The binder covers a largely helical face of a glutathione S-transferase from Ericales, where aromatic and aliphatic side chains lie exposed among charged ones, with loops along the edge. It is a 78-residue minibinder that lays two helices across this surface. Every structure and every effect on binding described here is computed, and none has been measured.

The target sequence: MAEQVKLFGVWASPFTRRIEIALKLKGVEYEFVEEDLVNKSDLLVKYNPVHKKVPVLLHNGNPICESVVIMEYIDETWKGAPILPRDPYERAMARFWAKFIDDKCVPAIWKACWSNDEEQENAIEEAFVLFSLGTRRGTITFQIMVTNIS

The starting binder: SKEVQKQLKKLERELRREFRKMVKNFTKSMKKLFKDLKDAGLDSPEFIESVKELPFFIFLQPVSQLFLDTHRKEERLQ

Predicted complex (target, then binder):
Amino acid sequence: MAEQVKLFGVWASPFTRRIEIALKLKGVEYEFVEEDLVNKSDLLVKYNPVHKKVPVLLHNGNPICESVVIMEYIDETWKGAPILPRDPYERAMARFWAKFIDDKCVPAIWKACWSNDEEQENAIEEAFVLFSLGTRRGTITFQIMVTNIS
Amino acid sequence: SKEVQKQLKKLERELRREFRKMVKNFTKSMKKLFKDLKDAGLDSPEFIESVKELPFFIFLQPVSQLFLDTHRKEERLQ
Repeated sequence: MAEQVKLFGVWASPFTRRIEIALKLKGVEYEFVEEDLVNKSDLLVKYNPVHKKVPVLLHNGNPICESVVIMEYIDETWKGAPILPRDPYERAMARFWAKFIDDKCVPAIWKACWSNDEEQENAIEEAFVLFSLGTRRGTITFQIMVTNIS
Repeated sequence: SKEVQKQLKKLERELRREFRKMVKNFTKSMKKLFKDLKDAGLDSPEFIESVKELPFFIFLQPVSQLFLDTHRKEERLQ
């Protein structure tokens, strides 16, 4: 019997896309269940009642929530090339820089995008500093989470 | 050496220039997209949130690669 793996997500979300890439790297076949962010399914609410968010990975009836948590679960559950470092300190640093991308780099670009002409140059400089810091100190995380998507 | 430092400064100026260009282009694209969506009546907060993620994903990859490529060039100079 085939192992049952379902991924509840939104096709356009980078958080969902990270999980799809991880599953493909491990050679795991899965069913993608597209969720409507306006009309969330009863199953989504059942499997992630705390945040009621995607992505959710359902593995043989067991739900795993939160994109980075799901990434770690996939890396530990299926054999194949490691996604995250095995050393505990290196894994902690990879998690740190993944959060930096999501919490600092992403918002800085949107801030620059919606700044007026007078303020945009300062906002661009702020974003530049964050990307430069992240790509210099979190190089491997940027490669894994952002550039190795194809 | 002084020559290596000059080349490193040149790489940084080029990186800043390219980054600024990418952000400016992204800004124009997003303003046009959201205006078109608003004009079409497709501007619910939930729909806008979903739409934002794909263009940003497409932007984030090439920008990150630009920085990583530049860092590789800097390492070769040192």

The binder's first helix runs along target I109, W110, C113, W114, I124 and F128, forming salt bridges with E121 and E125. Its second helix stretches from target S13 and P14, past F131, to T135 and R136. Each variant is made from the best design so far, the incumbent, and compared with it. The starting binder is the first incumbent.

Variant 1 combines L15→F, E53→Q and F59→N, and is far less likely to bind, by the model. The new ring at binder position 15 meets target F128, as the leucine did. However, Q53 gives up the glutamate's hydrogen bond to target S13, N59 loses the phenylalanine's contact with target I109, and the binder moves. Losing that nonpolar contact is a plausible cost, though the three effects cannot be separated.

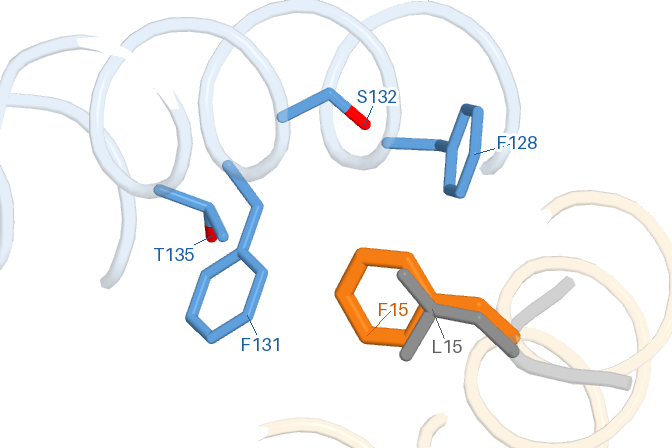
L15→F near target F128, F131, S132 and T135, with the old binder laid onto the new pose; in the close-ups, old side chains are gray, new ones orange and target residues blue. Here and below, any dashes link polar atoms that lie close in one sampled model; the text goes by what most predictions agree on, which may be fewer bonds.

With F19→Q, F26→R and L60→I, variant 2 has a much lower predicted chance of binding, and the model cannot place it reliably. In the incumbent, binder F19 nestles among target I109, I124, A127, F128 and F131, while F26 covers I109, W110 and C113. Binder L60 lies against target F131 and V146. Polar side chains in place of both rings probably suit this oily surface poorly, although the isoleucine may contribute too.

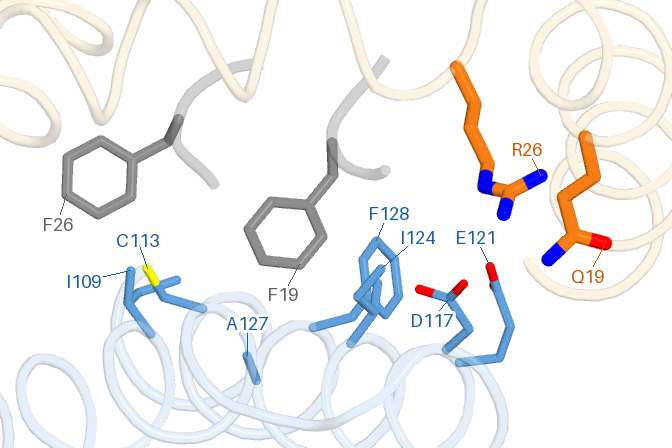
F19→Q and F26→R, laid onto the earlier design's pose, with target I109, C113, I124, A127 and F128.

Variant 3 carries E53→F, F56→L and F67→E. The model finds it far less likely to bind. Binder F53 trades a hydrogen bond for contact with target F15 and V106, and the smaller L56 no longer reaches target W110. Binder E67 hydrogen-bonds to target S132 and pairs with R136, but abandons F128 and F131. As the binder shifts, its H71 loses hydrogen bonds to target T135 and R136. The new interactions apparently cannot repay these losses.

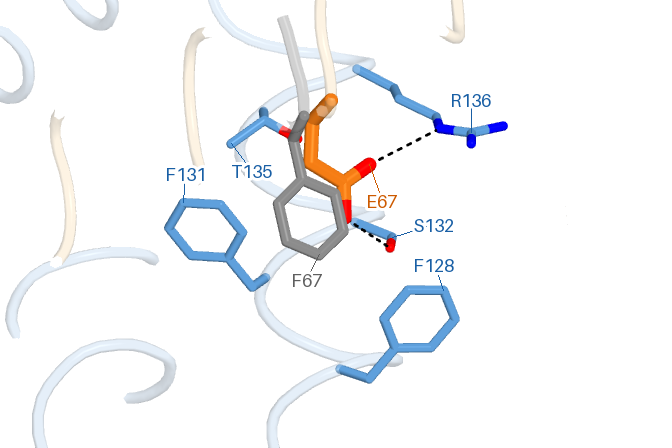
F67→E with target F128, F131, S132, T135 and R136.

T27→V, F67→A and H71→E together make variant 4 much less likely to bind, by the model, which finds no dependable placement for it. Valine lacks the hydroxyl with which binder T27 can bond to target Q120. Alanine is too short to fill the space F67 occupies beside target F128 and F131, and glutamate replaces a histidine that bonded to target T135 and R136. Any of these could matter.

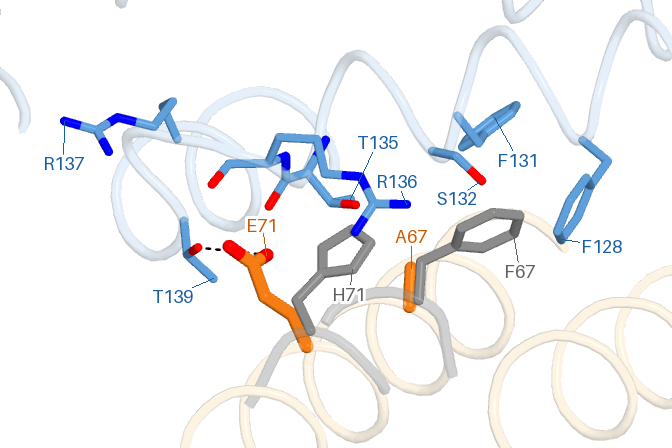
H71→E and F67→A with target F128, F131, T135 and R136.

The single substitution S64→M, in variant 5, leaves the predicted likelihood of binding about the same. The serine on the second helix touched target V146, whereas the longer methionine reaches F131 and F142. Meanwhile binder L60 loses target V146, so one nonpolar contact may simply be exchanged for another. The starting binder remains the incumbent.

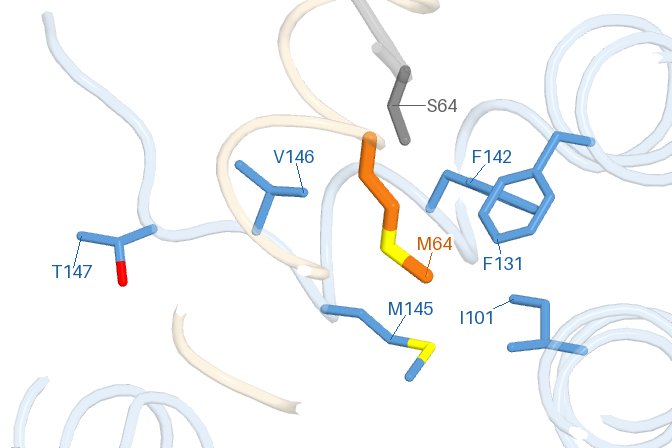
S64→M with target F131, F142, M145 and V146.

Variant 6 brings F47→H, L54→E and I58→Q, and is more likely to bind, by the model. All three exchange nonpolar side chains for polar ones at the margin of the second helix. H47 grazes target V38, E54 rests against target A12 where leucine only brushed it, and position 58 has no lasting contact before or after. Elsewhere, binder E53 gains target V10 and F56 gains P14, while F19 loses F131. Removing poorly buried hydrophobic groups may help, but no single substitution can be credited. All three are carried forward in the new incumbent.

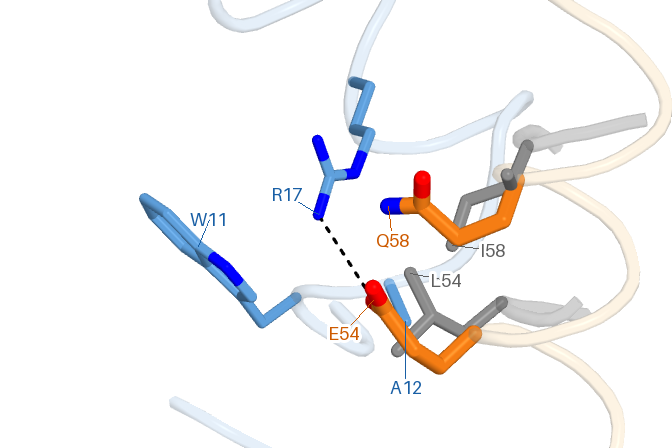
L54→E and I58→Q with target W11, A12 and R17.

For variant 7, with K24→R, S50→R and L68→M, the model sees no real change in the chance of binding. Binder R24 preserves the salt bridge to target E121 but drops the lysine's contacts with Q120 and I124. R50 reaches target V38, and M68 touches target T135 and Q143 just as leucine did. Small gains and losses may cancel, and none of the substitutions is kept.

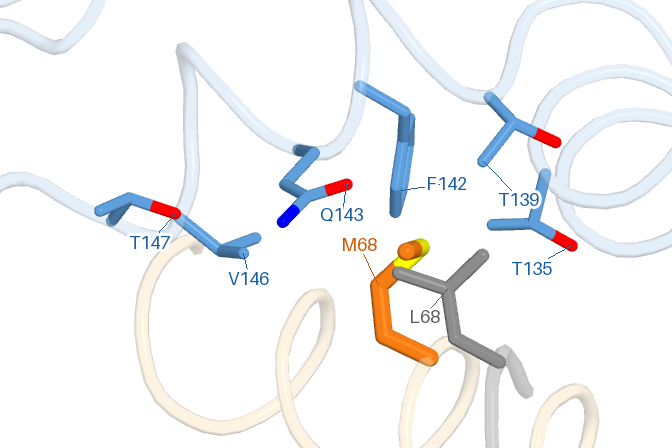
L68→M with target T135, T139, F142 and Q143.

Variant 8, E46→V, is about as likely to bind as the incumbent, by the model. The glutamate leaned on target V38, which the shorter valine only skims. On the first helix, binder F26 moves from target I109 and W110 to W114, and V23 gains A112, without net benefit. The contact at position 46 seems to matter little.

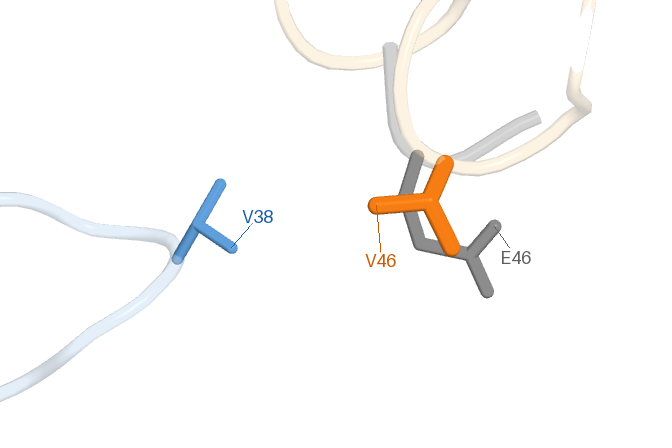
E46→V beside target V38, with the old binder laid onto the new pose.

E74→Y, in variant 9, makes little difference to the predicted chance of binding. The glutamate near the end of the second helix formed a salt bridge with target R136, and the tyrosine finds no regular partner. Ion pairs at an interface's edge compete with water, which may explain why this one is dispensable.

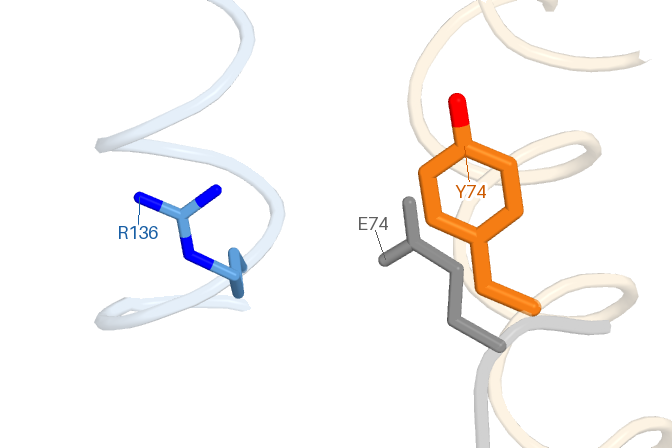
E74→Y beside target R136.

Variant 10 tests E54→Q, and the model rates it neither more nor less likely to bind. Glutamine lies against target A12 as glutamate did. The negative charge acquired at this binder position in variant 6 therefore appears unnecessary, since a neutral polar side chain of similar shape serves as well. The incumbent keeps E54.

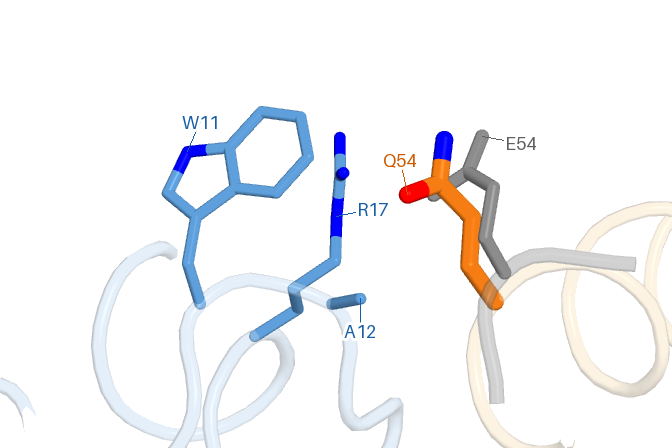
E54→Q with target W11, A12 and R17.

Variant 11 applies S64→M to the present incumbent and is more likely to bind, by the model. Serine touched target F142 and V146; methionine retains these and extends to P14, F131 and M145. The binder also resettles, with V23 meeting target A112 and C113, and F26 leaving I109 and W110 for W114. A flexible nonpolar chain suits this hydrophobic hollow, but the same substitution was neutral in variant 5. Its value evidently depends on the background, perhaps because the substitutions of variant 6 let the helix sit differently. M64 joins H47, E54 and Q58 in the new incumbent.

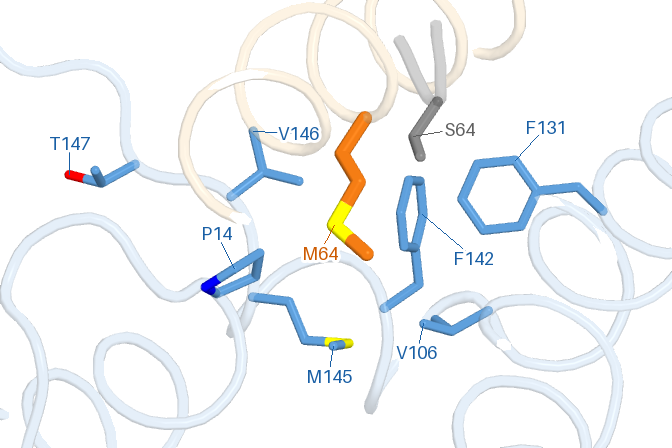
S64→M with target P14, F131, F142, M145 and V146.

With F59→Y, variant 12 becomes far less likely to bind, by the model. Binder F59 rested on target C113, but the tyrosine makes no lasting contact, and binder V23 loses target A112 and C113. The only chemical addition is a hydroxyl, which suggests that this position has little room or little tolerance for a polar group.

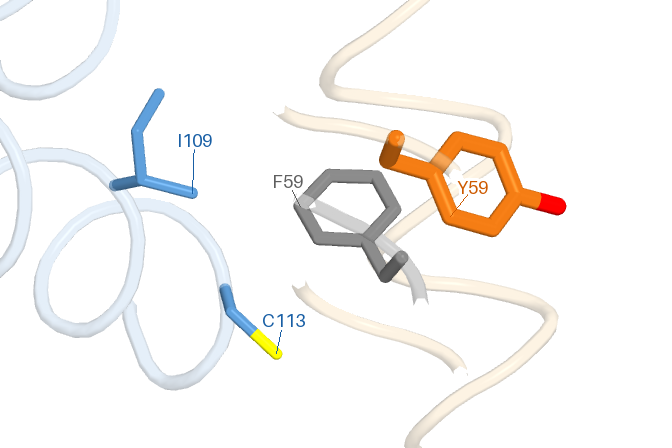
F59→Y with target I109 and C113.

Variant 13 introduces Q61→L, and its modelled prospects of binding are essentially unchanged. The glutamine hydrogen-bonded to the backbone of target A12 and lay against R17. Leucine forfeits the bond but touches target P14, R17 and V146, while binder M64 loses target F131. Polar and nonpolar interactions seem to trade evenly here, and Q61 stays.

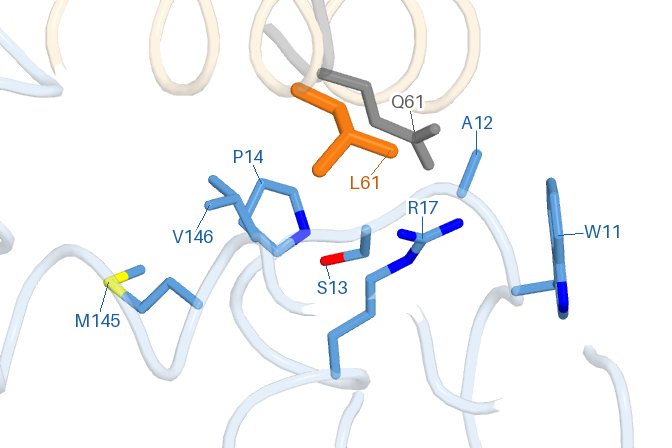
Q61→L with target A12, P14, R17 and V146.

E49→K, E53→L and F56→M leave variant 14 much less likely to bind, by the model. Both glutamates made only glancing contacts; K49 now makes none consistently, and L53 touches target S13. Binder M56 keeps target V106, I109 and W110 but loses C113, and the binder changes position. The lost ring is a reasonable suspect, as in variant 3, but both variants also alter E53, so the cause remains open.

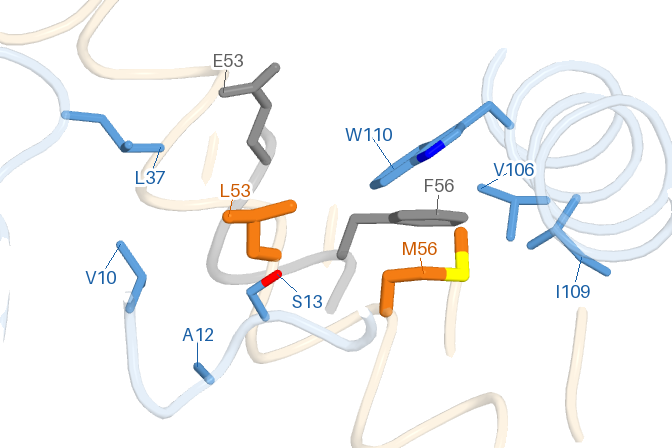
F56→M and E53→L with target S13, V106, I109 and W110.

The model judges variant 15, Q58→H, less likely to bind. The glutamine only brushed target A12, and histidine has no stable contact. The binder slips, with F26 returning to target I109 and W110 and V23 leaving A112 and C113. The contacts at position 58 itself do not explain the decline.

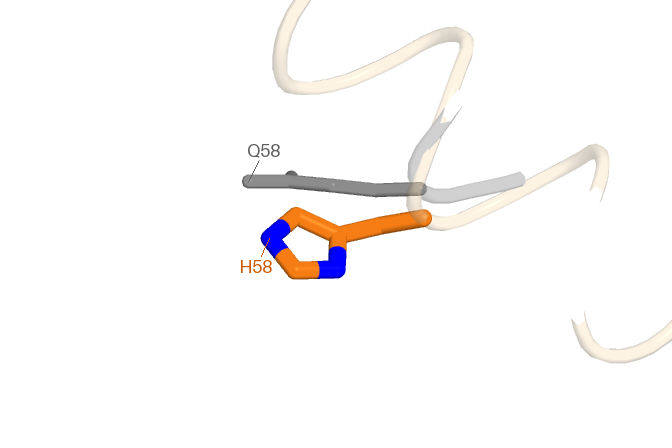
Q58→H, with the old binder laid onto the new pose and no target residue near enough to draw.

In variant 16, F59→R sharply lowers the predicted likelihood of binding. Arginine fails to hold the phenylalanine's contact with target C113, and binder F57 loses target A12. Asparagine, tyrosine and arginine have now all lost contact at position 59, the last two as single substitutions. Together they suggest a need for a wholly nonpolar side chain.

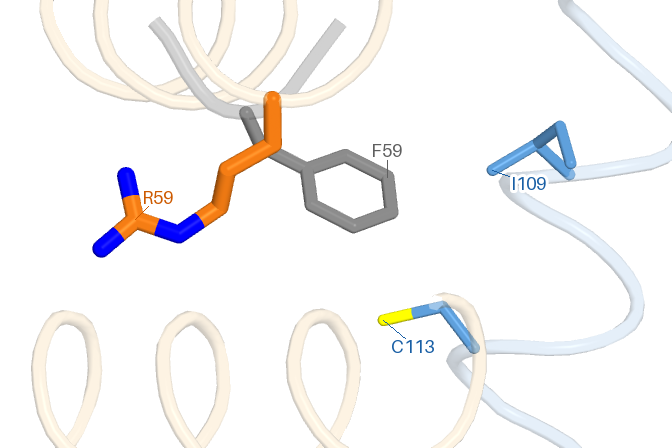
F59→R with target I109 and C113.

Variant 17 joins R20→F, F26→L and F57→R, and by the model it is far less likely to bind. Binder F20 still touches target I124 but cannot form the salt bridge to E121, and L26 keeps target C113 while losing W114. Binder F57 had spread across target A12, S13, P14, F15 and L37. The arginine reaches only W11 and A12, and brings its positive charge close to target R17. The binder shifts, and repulsion, lost packing and the broken ion pair may all contribute.

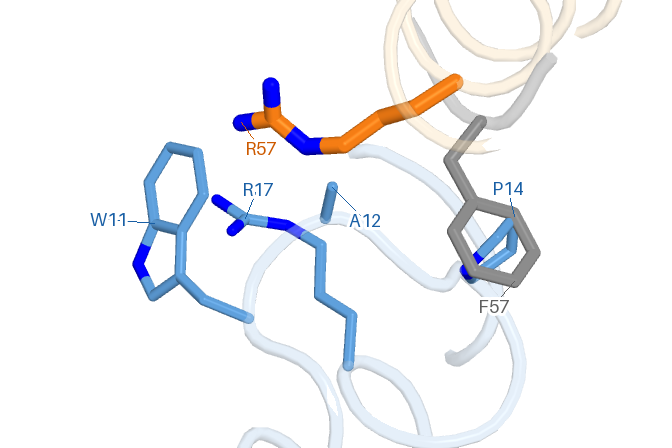
F57→R with target W11, A12, P14 and R17, the old binder laid onto the new pose.

L15→V makes variant 18 less likely to bind, by the model. Valine still touches target F128, but the binder moves, V23 losing target A112 and C113 and F26 losing W114. The shorter, beta-branched side chain is less favorable in a helix and may support this end of the interface less well.

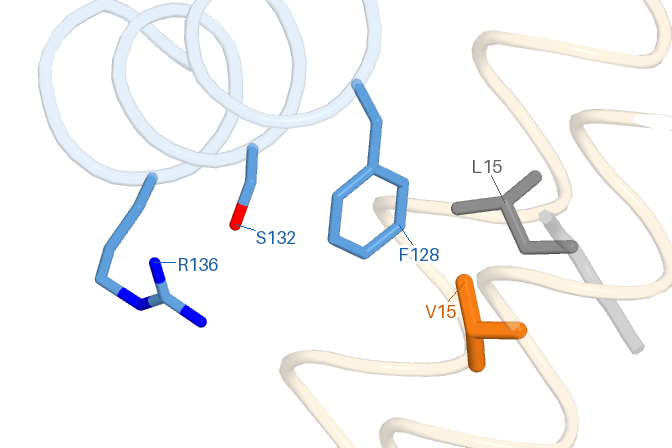
L15→V with target F128, S132 and R136.

Variant 19 carries F67→D, and its predicted chance of binding falls steeply. Aspartate hydrogen-bonds to target T135 and the backbone of S132, and forms a salt bridge with R136. It surrenders the ring's contacts with target F128, F131 and F142, and the binder is displaced. This single substitution supports what glutamate and alanine suggested in combination: position 67 appears to need a large nonpolar group, for which new polar bonds are no replacement.

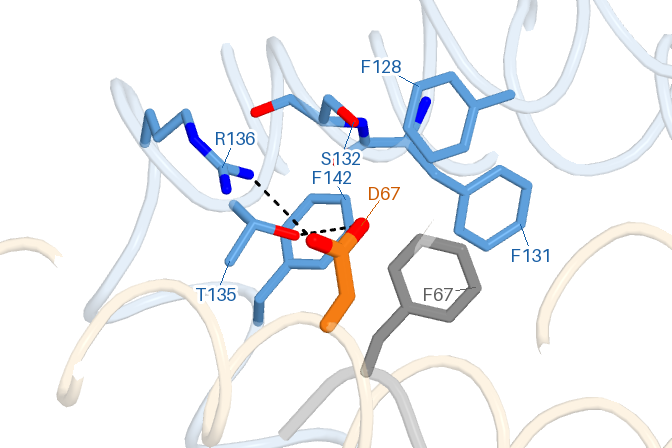
F67→D with target F128, F131, S132, T135, R136 and F142.

The best design overall is variant 11, which carries F47→H, L54→E, I58→Q and S64→M. It is far more likely to bind than the starting binder, by the model, and its interface is predicted with confidence.

Its sequence: SKEVQKQLKKLERELRREFRKMVKNFTKSMKKLFKDLKDAGLDSPEHIESVKEEPFFQFLQPVMQLFLDTHRKEERLQ

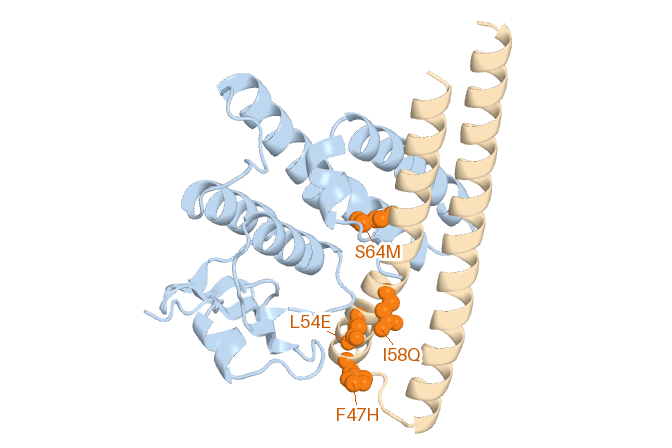
The whole final complex, with the target pale blue, the binder pale orange and the side chains that differ from the start as orange spheres.

The predictions favor a binder with a nonpolar core spread over both helices. The clearest evidence is for phenylalanine at binder position 59, against target C113, and at 67, against target F128, F131 and F142. Leucine is preferred to valine at 15, beside target F128. Methionine at 64 fills the hollow formed by target P14, F131, F142, M145 and V146, with a benefit seen only alongside H47, E54 and Q58. Binder F19, F26, F56 and F57 also look worth keeping, covering the target from A12 to F15 and from V106 to F128, although they were replaced only together with other residues.

At the rim, the predictions favor polar side chains at binder positions 47, 54 and 58 as a group, with glutamine preferred to histidine at 58. Positions 46, 61 and 74 tolerate the substitutions tried, and 54 needs no charge. Binder R16, R20 and K24 complement target E125 and E121, though their individual worth is untested. What the predictions most consistently disfavor is shrinking the core's aromatic side chains or making them polar, even when the replacement offers a new hydrogen bond or salt bridge.